# A helical minibinder against ParE

A phenylalanine sits among acidic side chains on one helix of our target, the plasmid stabilization system protein ParE from Flavobacteriaceae. From that aromatic ring, the site runs across a neighbouring helix and onto a set of strands.

The target sequence: MGNKIKPVELTTRATNDLGKFKEFYYKSYGAEKTEEIIDIIFDRLELLESPNVDLMKMGSIDEEFSHLKREYRKLVELHCKITYRVGKSKIYVVRIFDTRQDPIKNR

The starting binder, 87 residues long: HLSEGARKFARASIKFLSSLREAIREAKKKGIKLSPVDLVDQARKIAGGSNPDEFDIVITSIESDPDDLEDFEEFVKFLEKEEEEEQ

Modelled complex:
Amino acid sequence: MGNKIKPVELTTRATNDLGKFKEFYYKSYGAEKTEEIIDIIFDRLELLESPNVDLMKMGSIDEEFSHLKREYRKLVELHCKITYRVGKSKIYVVRIFDTRQDPIKNR
Amino acid sequence: HLSEGARKFARASIKFLSSLREAIREAKKKGIKLSPVDLVDQARKIAGGSNPDEFDIVITSIESDPDDLEDFEEFVKFLEKEEEEEQ
Repeated sequence: MGNKIKPVELTTRATNDLGKFKEFYYKSYGAEKTEEIIDIIFDRLELLESPNVDLMKMGSIDEEFSHLKREYRKLVELHCKITYRVGKSKIYVVRIFDTRQDPIKNR
Repeated sequence: HLSEGARKFARASIKFLSSLREAIREAKKKGIKLSPVDLVDQARKIAGGSNPDEFDIVITSIESDPDDLEDFEEFVKFLEKEEEEEQ
């Protein structure tokens, strides 16, 4: 694990989520800023591919997914909650949520 | 570091899904129910100039999604429901 990275893969649901997020931000900030925000999200996802990073310490447990068998974790970037799980050969990003009502922005 | 290919594929997938959502919105406004194949055809027209093979690759990726999403038809039903809730 530590010497070999697992590729990050966005599920179809996560890709759809990101597209809706992009549409929302385009209306509010225009094309240039929106593309910068998308790139920031991609840079954050890149951290999940970092060699020698302890993926179980990277994020926190996503309690909204605790009803499922698999352990889901989350990262927060900007107004996005990125939910992921660690698979055998890949890291799956399963949702990208708008957290506009999330009180954690003061952290 | 996410590869340039992975970022490019993710952006292409976003474009396809955005075009597909728009096709769904247009069909709803007209009171028409389109098949998934017809919705893809409309999405291609909406996207204009996009590489047609690119959309086929995205559809194949959806059908092999490891997160238990069914096939493409099930995903289209999900999108249709999602658009109704957001309208």

Every structure and outcome here is computed, and none is measured. Mutations are always in the binder, and each variant is compared with the parent sequence, the best design up to that point.

## The faces of helices 1 and 4

We begin with F75Q, in binder helix 4, where the phenylalanine rests against target T12. In this model, the mutation appears to leave the binder worse at binding. The variant cannot be placed reliably, so I can only infer that this starting interface depends on the ring's nonpolar surface.

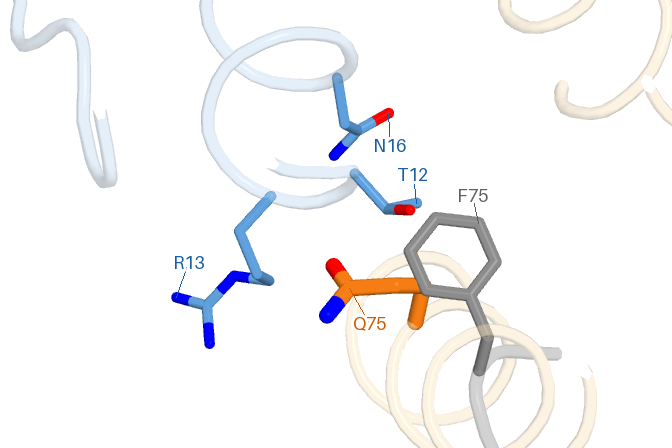
F75Q laid onto the parent's pose near target T12, R13 and N16, with the old side chain gray, the new one orange and target residues blue. Only one of the repeated predictions is pictured each time, with dashes for its possible hydrogen bonds; only those that persist from model to model count as bonds in the text.

A10G removes a methyl group in helix 1 that touches target F42, the phenylalanine among the acids. The predicted effect on affinity is detrimental. No dependable complex emerges; glycine offers the ring no side chain and probably loosens the helix too.

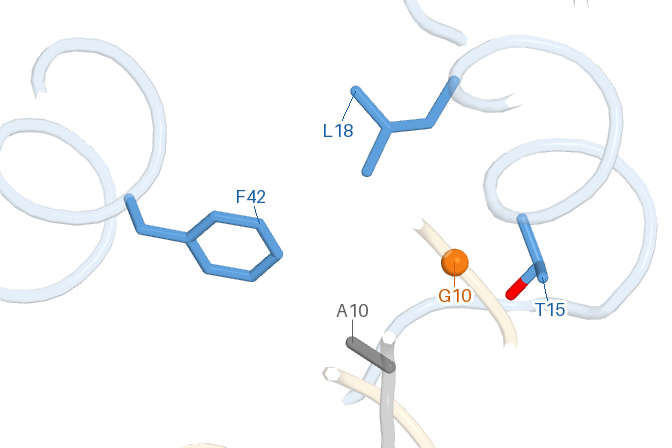
A10G with target T15, L18 and F42.

The next variant combines H1Q, R21K, E22K and D67E. Binder H1 hydrogen-bonds to target E46, binder R21 engages target N16 and E23, and binder E22 has no regular partner. Binder D67 pairs with target R85 and touches V94. The modelled interface is plausibly less stable afterwards. Its geometry is uncertain, and this variant cannot tell us which mutation matters.

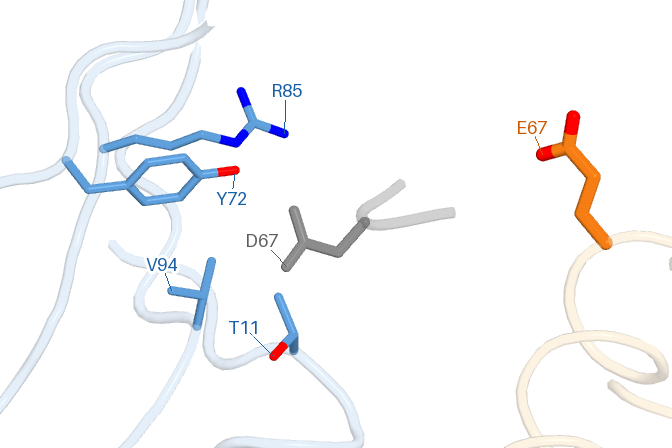
D67E laid onto the parent's pose, with target T11, Y72, R85 and V94.

R21K alone tests the arginine's hydrogen bond to target N16 and salt bridge to E23. It is expected to weaken the complex, and again no clear arrangement is found. Lysine keeps the charge, so the likely loss is arginine's reach or its broad hydrogen-bonding head.

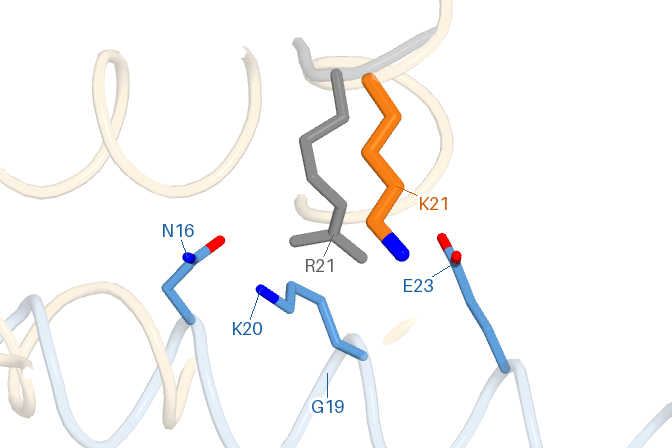
R21K laid onto the parent's pose, with target N16, G19, K20 and E23.

R11Y replaces a helix 1 arginine that lies against target F42 and forms salt bridges with E35 and D39. With this mutation, predicted binding would probably be compromised. The binder's position becomes unclear, perhaps because tyrosine could meet the ring but cannot balance the acids.

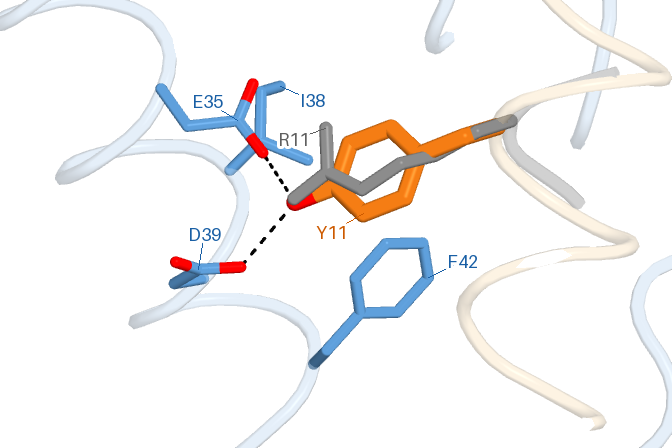
R11Y with target E35, I38, D39 and F42.

Now take S13M, F75M, F78M and E82L together. Binder S13 grazes target T15, while the phenylalanines lean on target T12 and R13. Binder E82 bonds to target N16 and K20, though it sits near the like-charged D17. In this model, the set appears to make a poorer binder. With no trustworthy structure, the loss of the rings cannot be separated from the other changes.

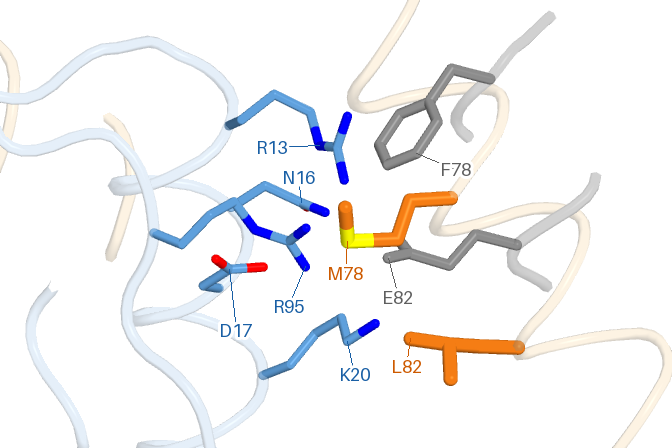
E82L and F78M laid onto the parent's pose, with target R13, N16, D17, K20 and R95.

## Helix 4 and the target's strands

D68L changes a helix 4 aspartate that makes no lasting contact with ParE. The predicted effect on affinity is beneficial, and this variant becomes the parent sequence. The leucine nestles against target T11 and Y92, where a nonpolar side chain can presumably cover the threonine methyl and tyrosine ring without burying a charge.

Its neighbours engage too: binder D65 now bonds to target K90 and Y92, and binder D71 meets T11. In exchange, binder R21 loses its salt bridge to target E23, binder I62 eases off T12, and binder E82 gives up its hydrogen bond to N16.

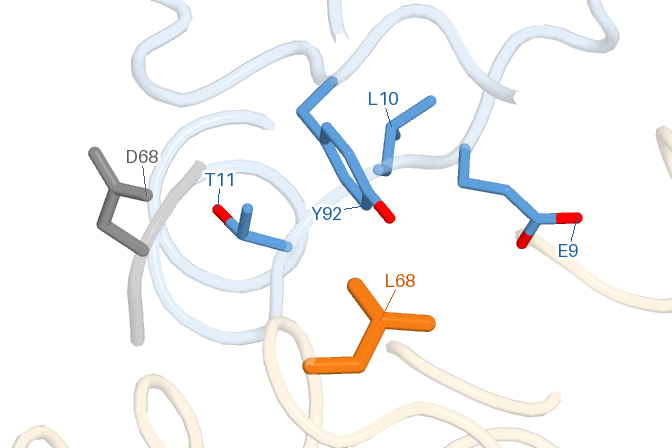
D68L with target E9, L10, T11 and Y92, the old binder laid onto the new pose.

D67E returns on its own, lengthening an aspartate that now pairs with target R85 and both touches and hydrogen-bonds to Y92. The modelled interface is plausibly as stable as before. Glutamate keeps R85 and the ring contact, and trades the hydrogen bond for a salt bridge with target R70. This basic patch seems to accept either acid, and the parent keeps D67.

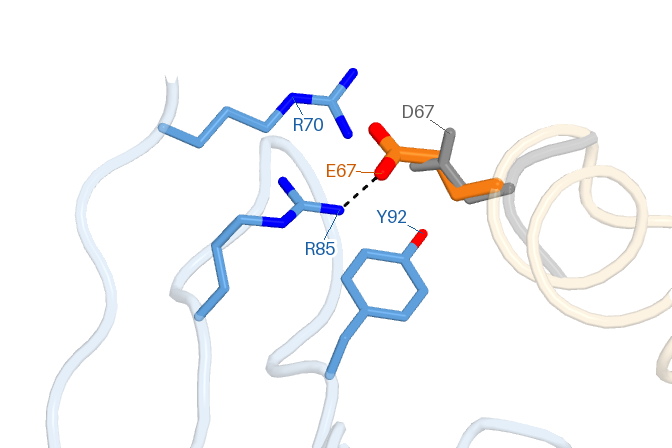
D67E with target R70, R85 and Y92.

## Helix 1 and the outlying positions

L17F puts a ring in place of a helix 1 leucine lying against target T12, T15 and N16. It is expected to weaken the complex greatly. No convincing binding mode remains, and I suspect the rigid ring is too bulky for this close approach to the target's helix.

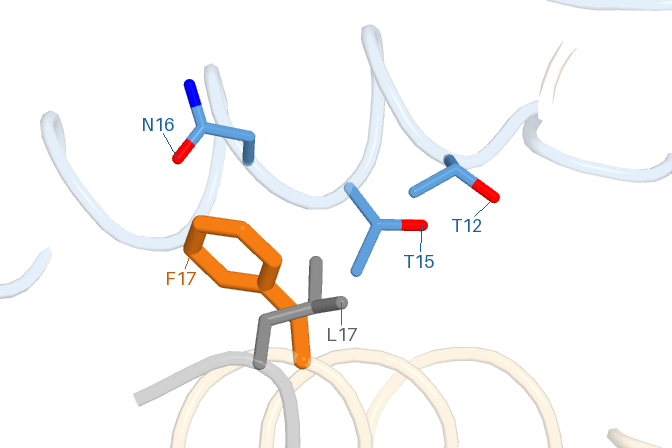
L17F with target T12, T15 and N16.

R7I replaces the helix 1 arginine that lies over target F42 and forms salt bridges with D39, D43 and E46. If it were made, predicted binding would probably suffer. The binder sits differently, with the isoleucine holding no consistent contact. Arginine likely suits this spot because its long stem covers the ring while its charged tip reaches the acids.

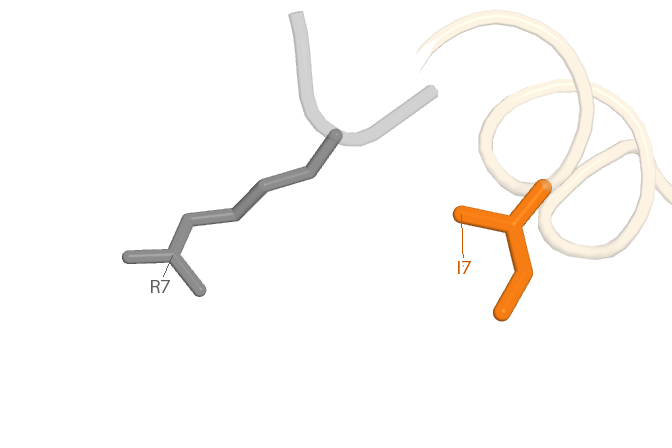
R7I, with the old binder laid onto the new pose and no target residue near enough to draw.

D41E alters a helix 2 aspartate with no regular partner on ParE. In this model, the binder appears no better or worse at binding. The glutamate also stays clear of the target, which fits a conservative change outside the interface. It is not carried forward.

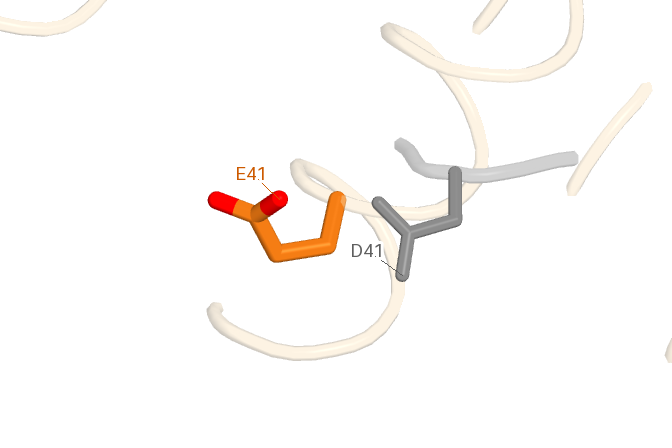
D41E, with no target residue near enough to draw.

R7S comes with F75V, F78L and E82D. Besides the arginine's hold on target F42 and its acids, these affect binder F75, now against target T12, R13 and N16, and binder F78 and E82, which only brush target R13 and K20. The predicted effect on affinity is strongly detrimental. The complex is left undefined; losing the arginine is a reasonable suspect, but it is not isolated here.

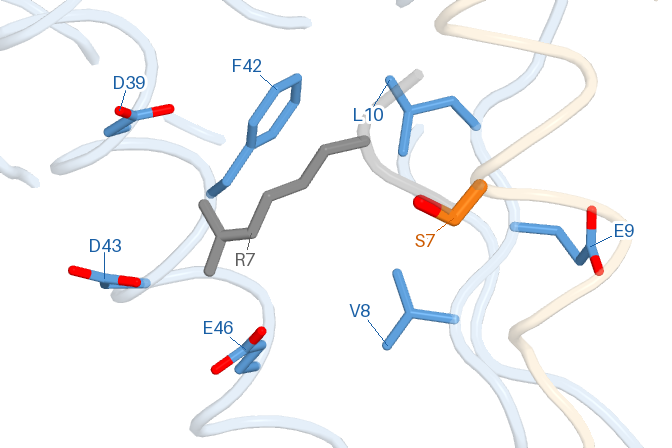
R7S laid onto the parent's pose, with target L10, D39, F42, D43 and E46 among the residues drawn.

E4L changes a glutamate in the binder's N-terminal loop that has no settled contact with the target. The modelled interface is plausibly more stable, and the mutation joins the parent sequence. The leucine finds no partner either, but nearby binder A6 settles against target V8, L45 and E46. Binder L2 leaves target E46, binder R11 loses E35, and binder L17 leaves T12. The benefit looks indirect, perhaps from reseating the start of helix 1 or removing a negative charge near an acidic surface.

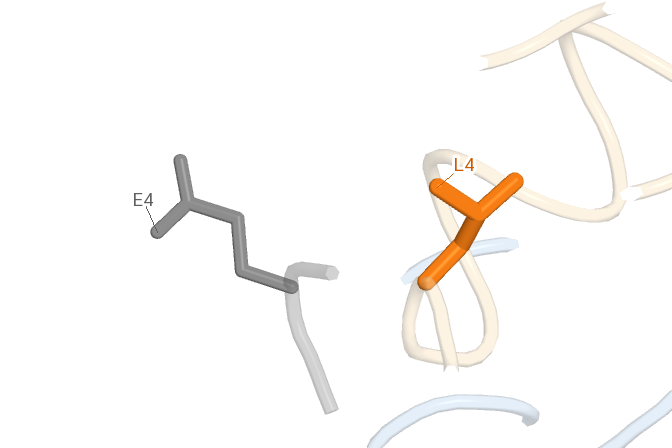
E4L, with the old binder laid onto the new pose and no target residue near enough to draw.

## Around the target's first strand and helix

S61Q lengthens a helix 3 serine that hydrogen-bonds to target E9. It is expected to weaken the complex, so the serine stays. Yet glutamine keeps the bond and adds contact with E9, while binder R11 picks up target D39 and F42. The contacts do not explain this result.

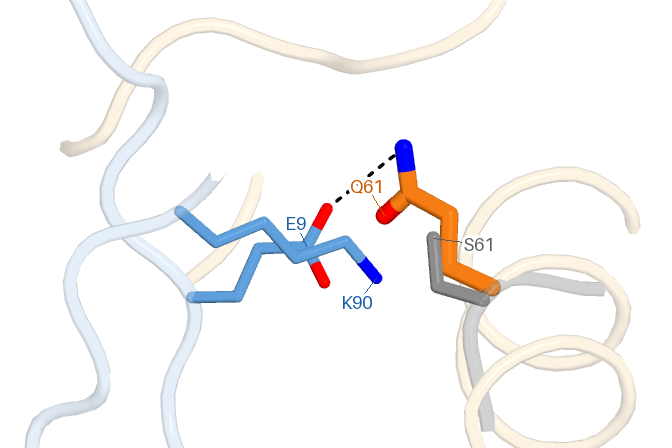
S61Q with target E9 and K90.

Next come A10M, D65Q, D71S and E74G. Binder A10 fits against target L10 and F42, and binder D65 holds target K90 and Y92. Binder D71 touches target T11 and hydrogen-bonds to the backbone of T12 and R13, while binder E74 is unengaged. With these mutations, predicted binding would probably be severely compromised. No reliable placement results. Crowding at position 10, lost polar bonds and a glycine in helix 4 could each contribute.

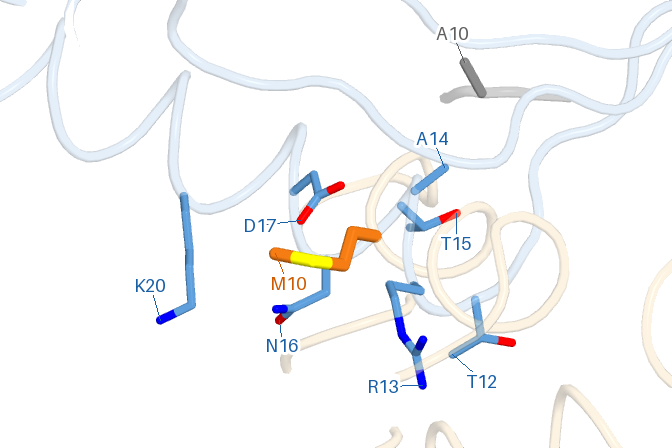
A10M laid onto the parent's pose, with target T12, R13, T15 and N16 among the residues drawn.

Another variant joins I14L, Q42L, F75Q and F78E. Binder I14 touches target L18, binder F75 covers target T12, R13 and N16, and binder Q42 and F78 have no persistent partners. In this model, the combination appears to improve binding, and all of it enters the parent sequence. Binder L14 reaches target T15 as well as L18, binder Q75 retains T12 and R13, and positions 42 and 78 remain unengaged.

No single mutation can take the credit. F75Q alone was unfavorable in the starting design, so either the changed surroundings now accommodate glutamine or the other mutations outweigh its cost.

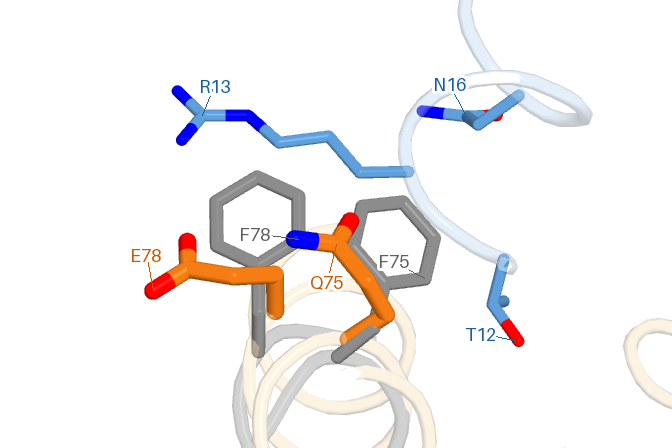
F75Q and F78E with target T12, R13 and N16.

I62Q makes a polar residue of a helix 3 isoleucine that only skims target T12. The predicted effect on affinity is strongly detrimental. The binder adopts another orientation, and the glutamine has no firm contact. So light a touch hardly accounts for the loss; the isoleucine may instead support the binder's own fold.

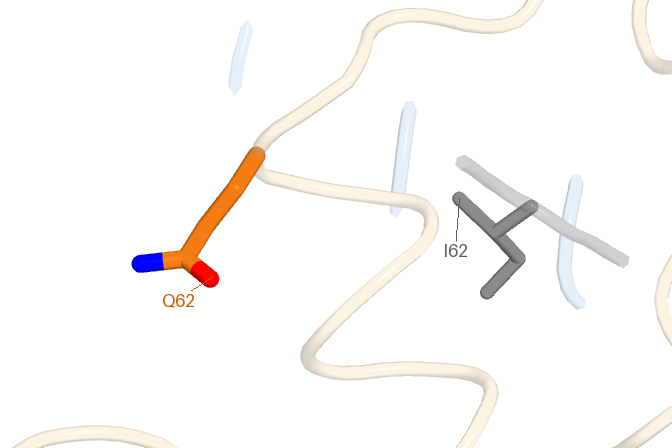
I62Q, with the old binder laid onto the new pose and no target residue near enough to draw.

R7L revisits the arginine spanning target F42, D39, D43 and E46. The modelled interface is plausibly far less stable, and no credible docking survives. Taken with R7I, this suggests that a hydrophobic side chain cannot stand in for the positive charge.

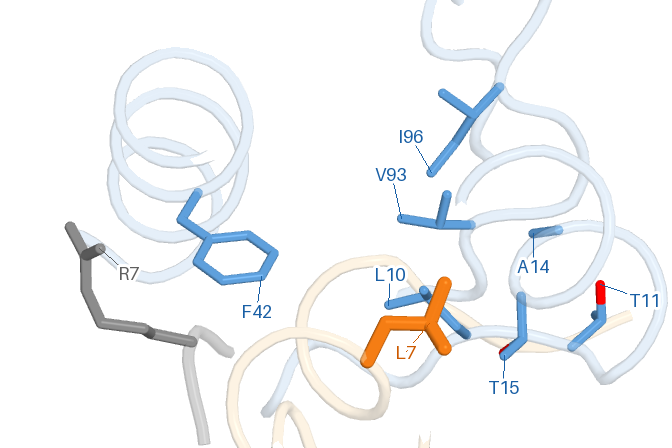
R7L laid onto the parent's pose, with target L10, T11, T15 and F42 among the residues drawn.

S3G, L14Q, L17M and R21W arrive together. Binder S3 touches target P7, the leucines cover target T15, N16 and L18, and binder R21 hydrogen-bonds to N16. The set is expected to weaken the complex greatly. The binder shifts, and among the mutated residues only M17 keeps a contact, with target N16. Binder A6 also loses target V8, L45 and E46. Helix 1 seems to lose its seating, though no one mutation can be blamed.

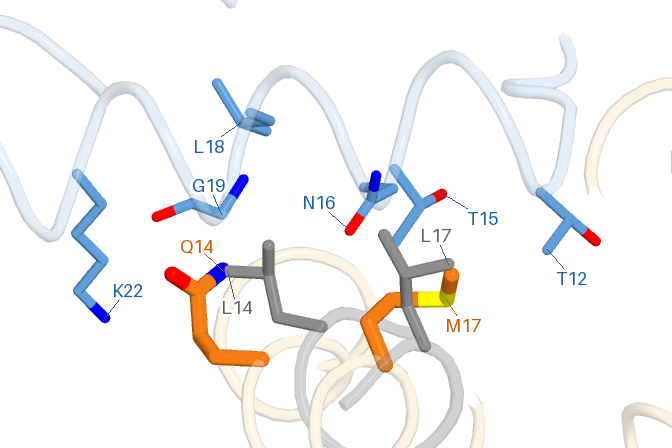
L14Q and L17M with target T15, N16 and L18 among the residues drawn, the old binder laid onto the new pose.

## What ParE asks of a binder

The best design carries E4L, I14L, Q42L, D68L, F75Q and F78E. It is predicted to bind far better than the starting design, with a confidently modelled interface.

Its sequence: HLSLGARKFARASLKFLSSLREAIREAKKKGIKLSPVDLVDLARKIAGGSNPDEFDIVITSIESDPDLLEDFEEQVKELEKEEEEEQ

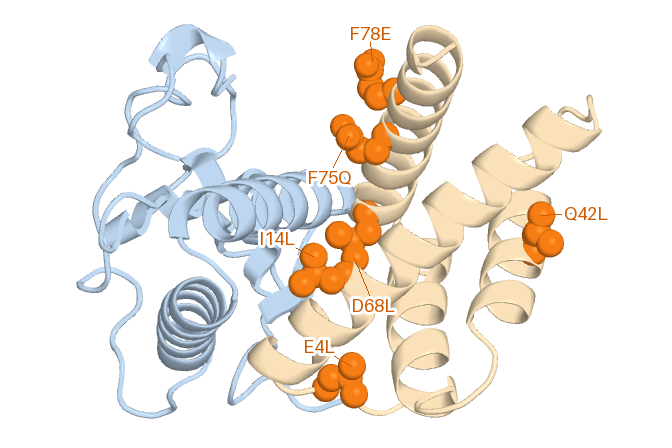
The whole final complex, with the target pale blue, the binder pale orange and the side chains that differ from the start as orange spheres.

Along binder helix 1, the predictions favor arginine at position 7, over target F42 and its acids, and at position 21, beside target N16. Between them they favor compact nonpolar residues: alanine at 10 against target L10 and F42, and leucines at 14 and 17 along target T15, N16 and L18. Binder A6 seats the helix against target V8, L45 and E46.

On the other side, they favor leucine at binder position 68 against target T11 and Y92, with serine at 61 for target E9 and isoleucine at 62. Acids complete this face in the model: binder D65 meets target K90, either acid at 67 meets R70 and R85, binder D71 holds the backbone of T12 and R13, and binder E82 pairs with K20.

The changes to avoid, by these predictions, are a hydrophobic residue at binder position 7, glycine at 10, tyrosine at 11, a bulky ring at 17, lysine at 21, and glutamine at 61 or 62.